The target is acyl-coenzyme A thioesterase 13 from the tapeworm family Diphyllobothriidae: MSALAVVKIIRSLASDGGFNAVFAPLQVVLADQNCLKCRFQVTKETSNSLNTLHGGYIATLVDFISSVDLVRRGRLAHVSVELSTSYVKAAKMDSWVSVESYILKLGKTLAFCEVSLFDEASGSLLAKGKHTKYIMP

The starting design is a 64-residue minibinder: NLAGMTKEERHRVLLKMFIRMIKFMMEDKDDPEDKGDIEFLTEALAKAVERTPDQIREAVRAAQ

Co-folded model of the target and the binder:
């Protein structure tokens, strides 16, 4: 599916009155065969009490973006098996974050997804998540 | 989360979510290439819930 279709997928999921509304500000940078790349600015609403990007938001973003990456590839029915997130460096409020999603392996029954967050200005790794999903037949 | 659902419950959840998404894409007038992406999602949903694409199109029309 096109990058513009991914924008519409995100907007649809963010507009249903649920928690995904926090992802409405995501900007799609590219959506090619290998990578789904997005960006967002760290805001007060997504920050912890130390004014850095909230770790819970990061973990949920790993889940959300990897799920969008499977949907854009025509895999609509999937269940989380394991979600893990490693926090490497704090993202300060007002900074821009680049998000990169890769499907490391898309098998018949399992998908192995990786999501990395980078500080856009420096290129430094902020966080890396892995998401293993069961693909429903 | 689809875990622990029967096949029938899973299909109902998928239909509800992705019919809404297809409707949302059809109502966005900014993309001249919408037809190809809408058809791709329609076919993917049909496969996922073991229906025909025509059955999905009818369900989308009925939901309007």
């Amino acid at each position: 599916m096109s990058a513009l279709a991914v924008v519409k997928i995100i907007r649809s999921l963010a507009s249903d009155g649920g928690f995904n509304a926090v992802f409405a500000p995501l900007q799609v940078v590219l959506a090619d065969q290998n990578c789904l790349k997005c960006r967002f600015q760290v805001t007060k609403e997504t920050s912890n009490s130390l004014n850095t990007l909230h770790g819970g938001y990061i973990a949920t973003l790993v889940d959300f973006i990897s799920s969008v990456d499977l949907v854009r590839r025509g895999r609509l029915a999937h269940v989380s098996v394991e979600l893990s997130t490693s926090y490497v460096k704090a993202a300060k409020m007002d900074s821009w974050v680049s998000v990169e999603s890769y499907i490391l392996k898309l098998g018949k029954t399992l998908a192995f997804c990786e999501v990395s967050l980078f500080d856009e200005a420096s290129g430094s790794l902020l966080a890396k998540g892995k998401h293993t999903k069961y693909i429903m037949p | 989360n689809l875990a622990g659902m029967t096949k029938e419950e899973r299909h109902r959840v998928l239909l509800k979510m992705f019919i809404r998404m297809i409707k949302f894409m059809m109502e966005d007038k900014d993309d001249p290439e919408d037809k190809g992406d809408i058809e791709f999602l329609t076919e993917a949903l049909a496969k996922a819930v073991e229906r025909t694409p025509d059955q999905i199109r009818e369900a989308v029309r009925a939901a309007q």

The site spans three parts of the target: Met1 to Asp16, which is mostly helix; Val71 to Val79, which runs from a helix through a loop into a strand; and the tail at Met136 and Pro137. The binder meets them with two helices and nearby loops. Below, residues belong to the binder unless marked as the target's.

Nothing here is measured in a lab: structures and outcomes alike are computer predictions. Each variant is compared with the working design, the best one so far.

## Positions 31 and 40

Q: Would changing aspartate 31 to glutamate and phenylalanine 40 to arginine raise or lower binding?

A: Neither; predicted binding is about the same, and the edits are left behind. In a loop, Asp31 touches target Leu4 and forms a salt bridge with target Lys8, whereas Glu31 finds no lasting partner. On helix 2, Phe40 covers target Met1, Arg73 and Gly74, while Arg40 only grazes that methionine. Leu41 gains contact with it too, but the contacts don't fully explain why the losses cost so little.

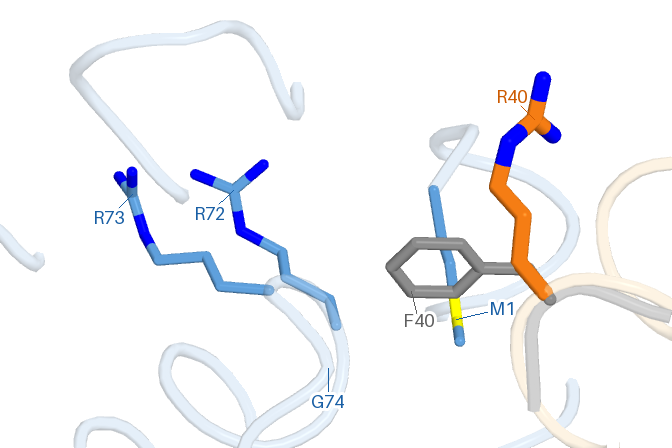
Phenylalanine 40 to arginine, with the old side chain gray, the new one orange, and target Met1, Arg72, Arg73 and Gly74 blue. In every panel, a dashed line is a polar contact in that particular model; the text follows the consensus of the predictions, so the two can differ.

## Positions 28 and 41

Q: Is changing aspartate 28 to glutamine and leucine 41 to tyrosine deleterious?

A: Yes, in the prediction, so both are dropped. On helix 1, Gln28 rests against target Lys8 as Asp28 does. On helix 2, Tyr41 keeps leucine's contact with target Leu76, reaches target Met1 and Val71, and hydrogen-bonds to the target's backbone at Val71 and Arg72. However, Arg20 loses its hydrogen bonds to target Ser12, and Met21 leaves target Leu13. The larger ring may unseat helix 1.

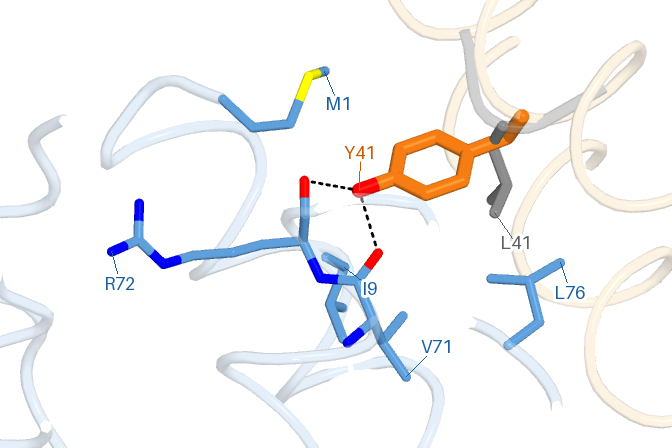
Leucine 41 to tyrosine, near target Met1, Val71, Arg72 and Leu76.

## Positions 1 and 48

Q: Do asparagine 1 to serine and alanine 48 to valine make a stronger binder or a weaker one?

A: A stronger one, as modelled, and both edits join the working design. Either residue at position 1, in the opening loop, merely brushes target Val79. On helix 2, Ala48 hardly reaches target Pro137, while Val48 settles against target Leu76. That hydrophobic contact plausibly helps, though neither edit is tested alone.

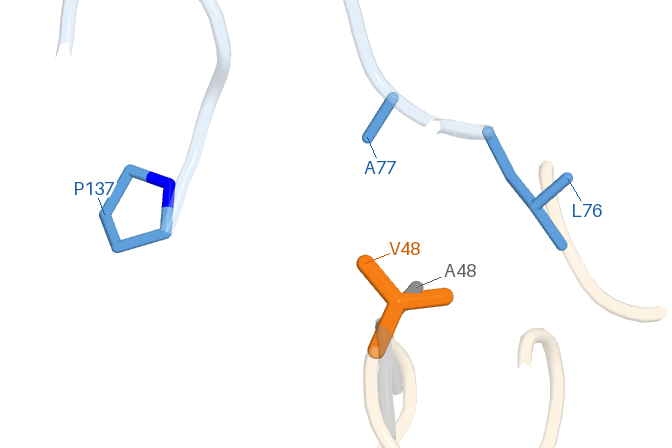
Alanine 48 to valine, near target Leu76, Ala77 and Pro137.

## Positions 10 and 24

Q: Would arginine 10 to leucine and phenylalanine 24 to methionine strengthen the grip?

A: No, the predicted grip weakens, and neither is kept. Both helix 1 positions retain their partners: target Met136 for residue 10, and target Arg11 and Ser12 for residue 24. Although Met21 gains target Ser12, Leu2 slips off target Ala77 and Met136, which may account for the decline.

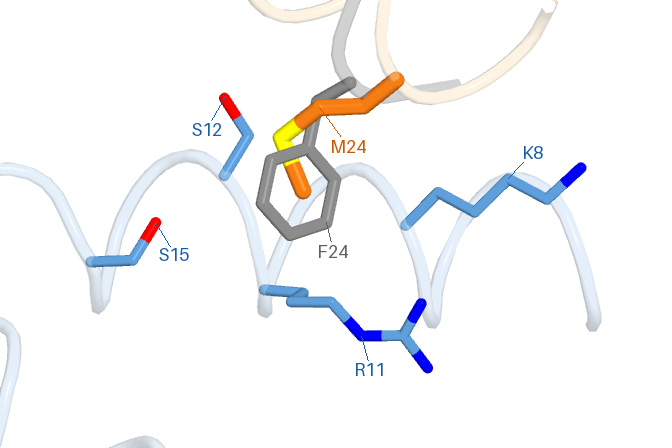
Phenylalanine 24 to methionine, near target Arg11 and Ser12.

## Positions 2 and 48

Q: What are leucine 2 to phenylalanine and valine 48 to methionine likely to do?

A: They are expected to diminish binding, so both are discarded. Phe2 keeps leucine's contacts with target Ala77 and Val79 but loses target Met136. Met48 trades target Leu76 for target Ala77 and Pro137. Larger hydrophobic side chains seem to offer no better fit here.

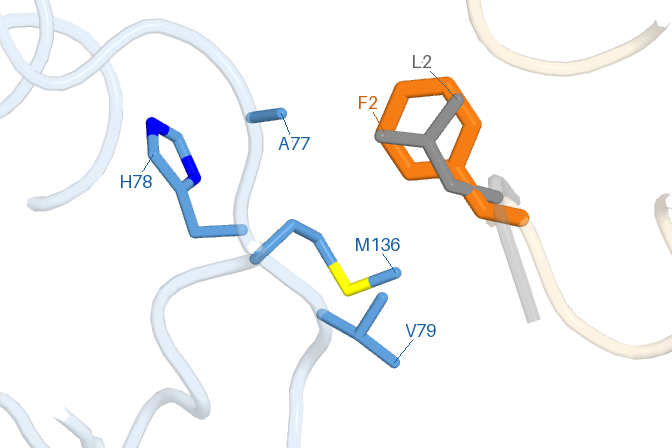
Leucine 2 to phenylalanine, near target Ala77, Val79 and Met136.

## Positions 44 and 45

Q: Would alanine 44 to threonine and leucine 45 to valine raise or lower binding?

A: Lower it, the prediction says, and the working design stands. On helix 2, residue 44 still meets target Gly74 and Leu76, and residue 45 still meets that leucine, so the contacts give no explanation. Both new side chains branch close to the backbone, which may strain the helix.

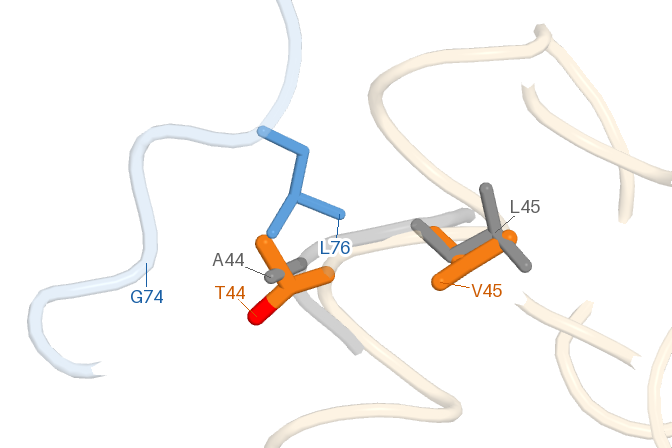
Alanine 44 to threonine and leucine 45 to valine, near target Gly74 and Leu76.

## Positions 20 and 45

Q: Is changing arginine 20 to histidine and leucine 45 to tyrosine harmful?

A: Yes, predicted binding falls sharply, and both are dropped. On helix 1, Arg20 hydrogen-bonds to the side chains and backbone of target Ser12 and Ser15 and touches target Asp16. His20 keeps only part of this network. Tyr45 stays on target Leu76, but Phe18 loses target Val71 and Leu76, and Leu2 loses target Val79. Both lost bonds and crowding could contribute.

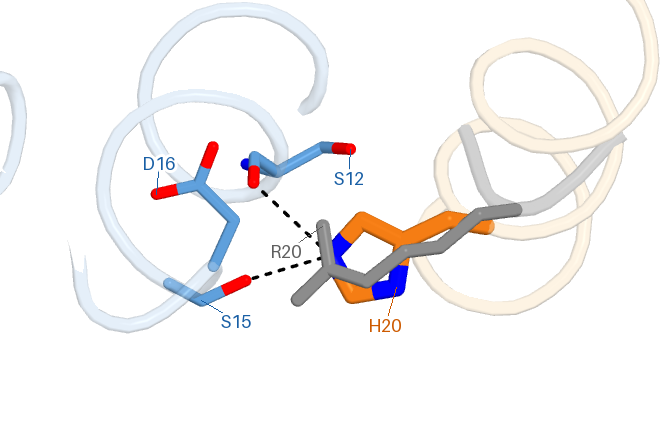
Arginine 20 to histidine, near target Ser12, Ser15 and Asp16.

## Positions 18 and 40

Q: With phenylalanine 18 to valine and phenylalanine 40 to tyrosine, is the binder stronger or weaker?

A: Neither; it is predicted to bind about equally, so nothing carries forward. On helix 1, the smaller Val18 keeps target Leu76 but gives up target Val71, which Met21 picks up. Tyr40 preserves phenylalanine's contacts and adds a hydrogen bond to the backbone of target Arg73. Gains and losses may cancel.

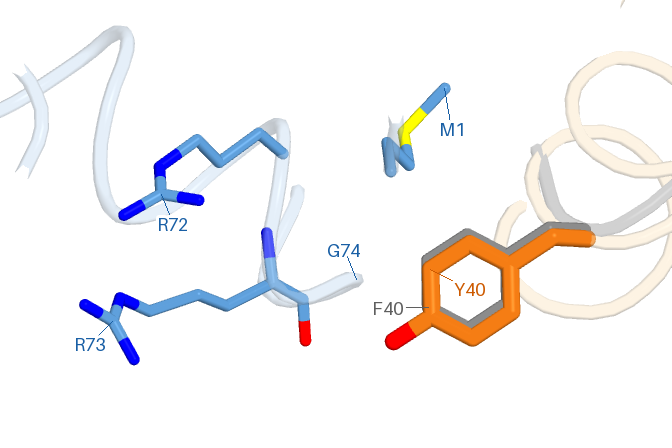
Phenylalanine 40 to tyrosine, near target Met1, Arg73 and Gly74.

## Position 25

Q: Would methionine 25 to tryptophan tighten the hold on the target?

A: No, the modelled hold is far weaker, so methionine stays. From helix 1, Met25 lies against target Ala5 and Lys8. Tryptophan adds target Met1 and Ile9, but Asp37 loses its contact with target Met1 and its hydrogen bonds to target Ser2. The rigid ring appears to gain contacts at a neighbor's expense.

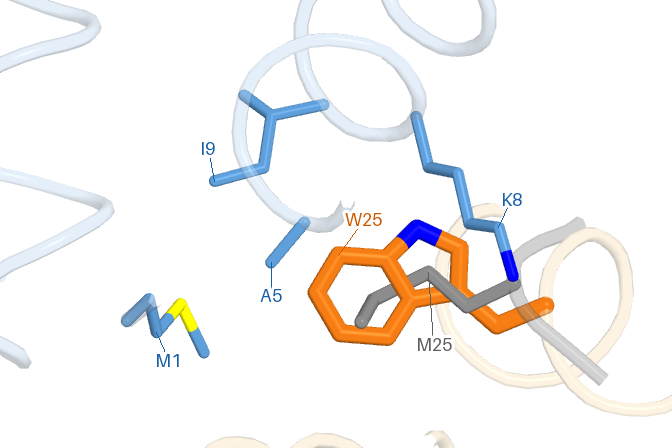
Methionine 25 to tryptophan, near target Met1, Ala5, Lys8 and Ile9.

## Position 20

Q: What is arginine 20 to tyrosine likely to do?

A: Little to predicted binding, and arginine remains. Tyr20 rests on target Ser12 and hydrogen-bonds to target Ser15, giving up the rest of arginine's network, while Met21 gains target Ser12. The full network therefore seems dispensable when other contacts replace it.

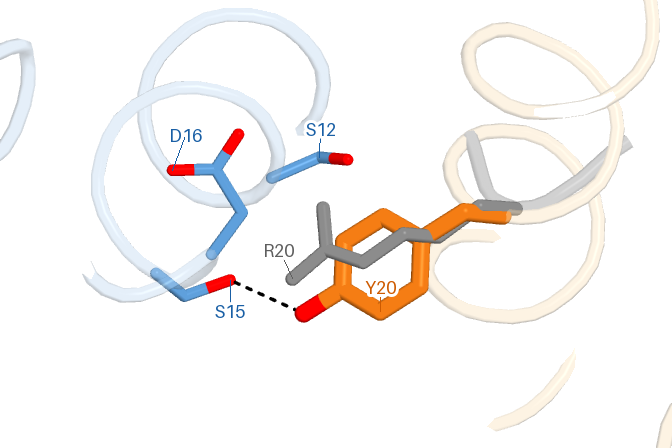
Arginine 20 to tyrosine, near target Ser12, Ser15 and Asp16.

## Position 24

Q: Would phenylalanine 24 to histidine raise or lower binding?

A: Neither; computed binding holds roughly level, and the edit is set aside. Phe24 lies across target Arg11 and Ser12. His24 loses the arginine but adds a hydrogen bond to the serine, apparently an even trade.

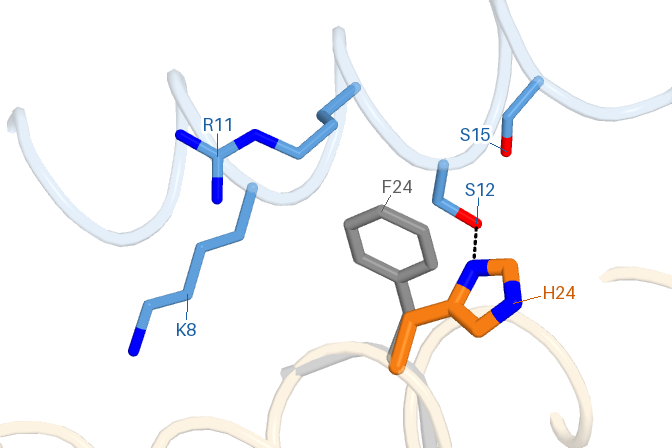
Phenylalanine 24 to histidine, near target Arg11 and Ser12.

## Positions 18 and 24

Q: Are phenylalanine 18 to tyrosine and phenylalanine 24 to valine deleterious?

A: No, the pair is predicted to help and enters the working design. Tyr18 keeps the ring against target Val71 and Leu76 and adds a hydrogen bond to that leucine's backbone. Val24 still reaches target Arg11 and Ser12 with less bulk. Elsewhere, Met21 gains target Ser12 and Glu33 hydrogen-bonds to target Ser2. Adding bonds without sacrificing packing may be the advantage, though the credit can't be divided.

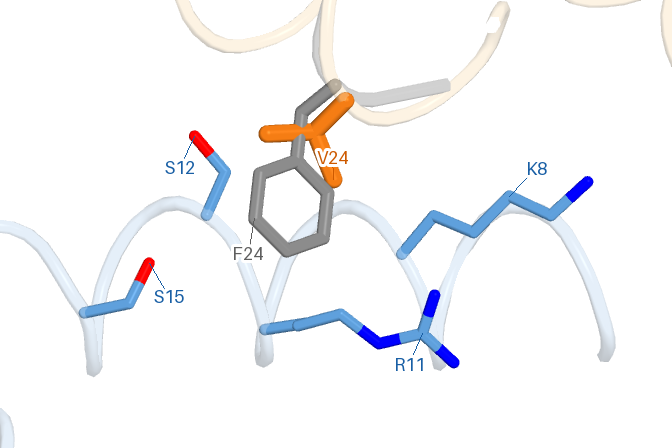
Phenylalanine 24 to valine, near target Arg11 and Ser12.

## Positions 3 and 10

Q: Do alanine 3 to valine and arginine 10 to aspartate give a stronger binder or a weaker one?

A: A weaker one, by prediction, so neither is kept. In the opening loop, Val3 loses alanine's faint touch on target Val79. Asp10 gives up target Met136, and Leu2 leaves target Ala77. Aspartate probably lacks the length that lets arginine lie along a methionine.

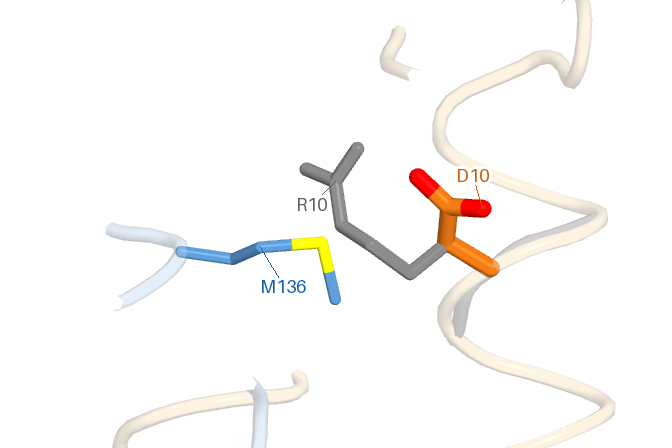
Arginine 10 to aspartate, near target Met136.

## Position 19

Q: Would isoleucine 19 to valine strengthen the grip?

A: No, predicted binding stays roughly where it is, and isoleucine remains. Neither side chain makes lasting contact with the target from this spot on helix 1, so trimming one carbon presumably leaves the interface alone.

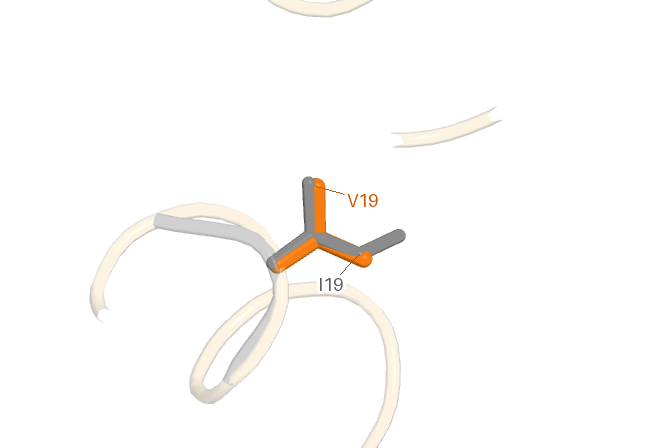
Isoleucine 19 to valine, with no target residue near enough to draw.

## Position 25 with Tyr18 and Val24

Q: What is methionine 25 to tryptophan likely to do in the current working design?

A: It is expected to diminish binding and is dropped. Trp25 keeps target Ala5 and Lys8 and exchanges target Met1 for target Ile9. This time Arg20 suffers, losing hydrogen bonds to target Ser12 and the backbone of target Ser15. In both settings, the bulk seems to disturb polar contacts elsewhere.

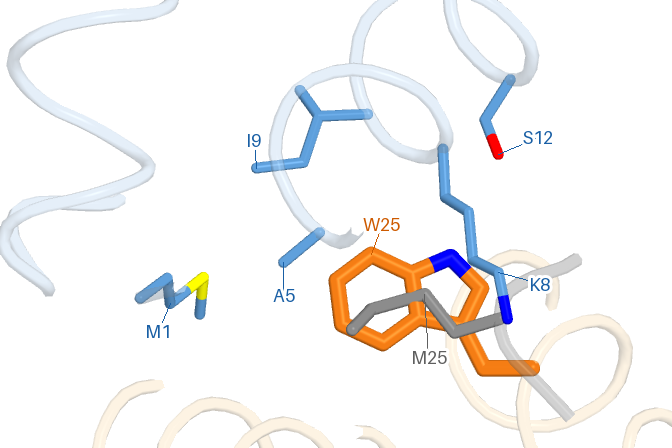
Methionine 25 to tryptophan, near target Met1, Ala5, Lys8, Ile9 and Ser12.

## Positions 31 and 40 revisited

Q: Would aspartate 31 to tryptophan and phenylalanine 40 to arginine raise or lower binding?

A: Lower it, as computed, so both are discarded. Trp31 leans on target Ala5 and Lys8 but forfeits the salt bridge and the contact with target Leu4. Arg40 again surrenders nearly all of phenylalanine's contacts. Asp28 gains a salt bridge to target Arg11, while Glu33 loses its bond to target Ser2. Since Arg40 also appears in a neutral variant, it can't simply take the blame.

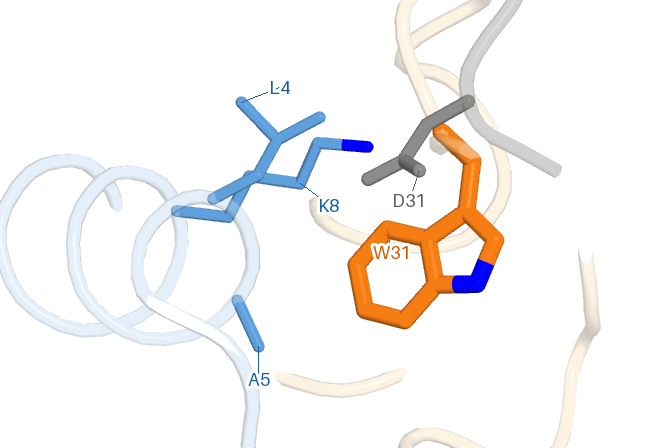
Aspartate 31 to tryptophan, near target Leu4, Ala5 and Lys8.

## Positions 41 and 44

Q: Is changing leucine 41 to isoleucine and alanine 44 to leucine deleterious?

A: Yes, severely so in the prediction, and neither is kept. Ile41 leaves target Leu76 for target Met1, while Leu44 meets the same target Gly74 and Leu76 as alanine. Met25 loses target Met1 and Ala5, and Arg20 loses a bond to target Ser12. Extra bulk against the target's loop may prop the binder away.

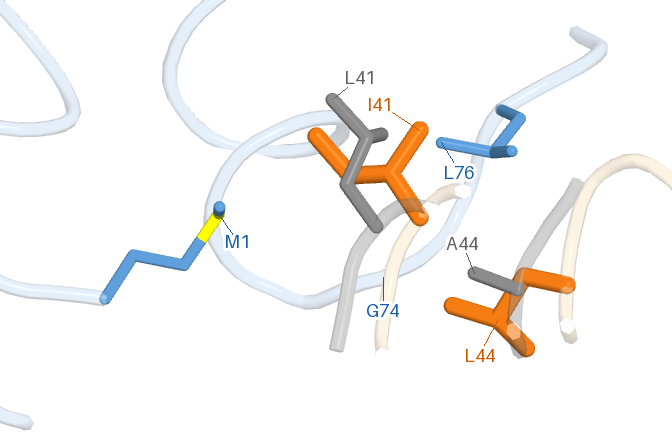
Leucine 41 to isoleucine and alanine 44 to leucine, near target Met1, Gly74 and Leu76.

## Positions 33 and 45

Q: With glutamate 33 to aspartate and leucine 45 to phenylalanine, is the binder stronger or weaker?

A: Much weaker, as modelled, so the working design stands. On helix 2, the shorter Asp33 loses the hydrogen bond to target Ser2. Phe45 stays on target Leu76, but Tyr18 loses its bond to that residue's backbone and its contact with target Val71. Both variants with a ring at 45 disturb residue 18, which suggests crowding.

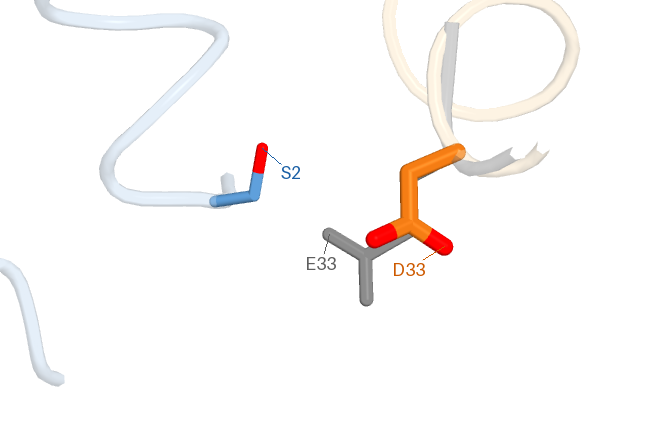
Glutamate 33 to aspartate, near target Ser2.

## Position 34

Q: Would aspartate 34 to isoleucine strengthen the grip?

A: Yes, predicted binding improves, and the edit is kept. On helix 2, Ile34 trades aspartate's salt bridge with target Lys8 for hydrophobic contact with target Leu4 and Ala5. Glu27 now pairs with that lysine. Despite some losses elsewhere, including an Arg20 bond to target Ser12, covering a nonpolar patch while keeping the charge paired seems worthwhile.

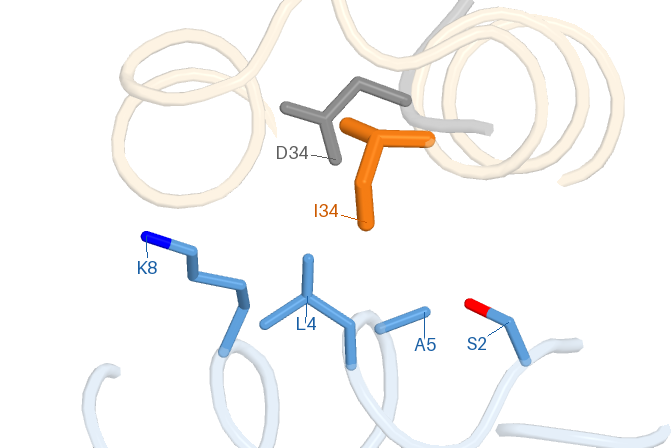
Aspartate 34 to isoleucine, near target Ser2, Leu4, Ala5 and Lys8.

## What this target wants

The best design overall carries Ser1, Tyr18, Val24, Ile34 and Val48, and is predicted to bind far better than the start, with a confidently modelled interface: SLAGMTKEERHRVLLKMYIRMIKVMMEDKDDPEIKGDIEFLTEALAKVVERTPDQIREAVRAAQ

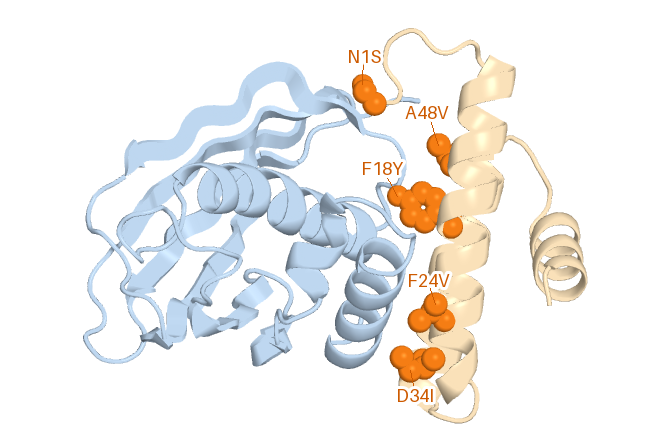
The final complex, with the target pale blue, the binder pale orange, and side chains that differ from the start as orange spheres.

The predictions favor a snug hydrophobic cluster around target Leu76: leucines at 41 and 45, a small alanine at 44, and a tyrosine at 18 that also bonds to the target's backbone. Phe40 covers the adjacent surface. Val48 arrives in a favorable pair, though it has no firm target contact in the final model. Leu2, Leu14 and the long Arg10 side chain cover the patch around target Ala77 and Met136.

Along the target's first helix, the predictions favor flexible methionines at 17, 21 and 25, with isoleucine at 34, the one gain traced to a single edit. Position 20 accepts arginine or tyrosine, both able to bond to target Ser15, and position 24 accommodates valine, phenylalanine or histidine. Glu27 and Asp28 balance the target's Lys8 and Arg11, while Asp37 bonds to target Ser2.

They disfavor tryptophan at 25 and, on the less certain evidence of paired edits, rings at 2, 41 or 45, larger residues at 44, and shorter ones at 10. An edit that adds contacts of its own can still lower predicted binding, so each is best judged across the whole interface.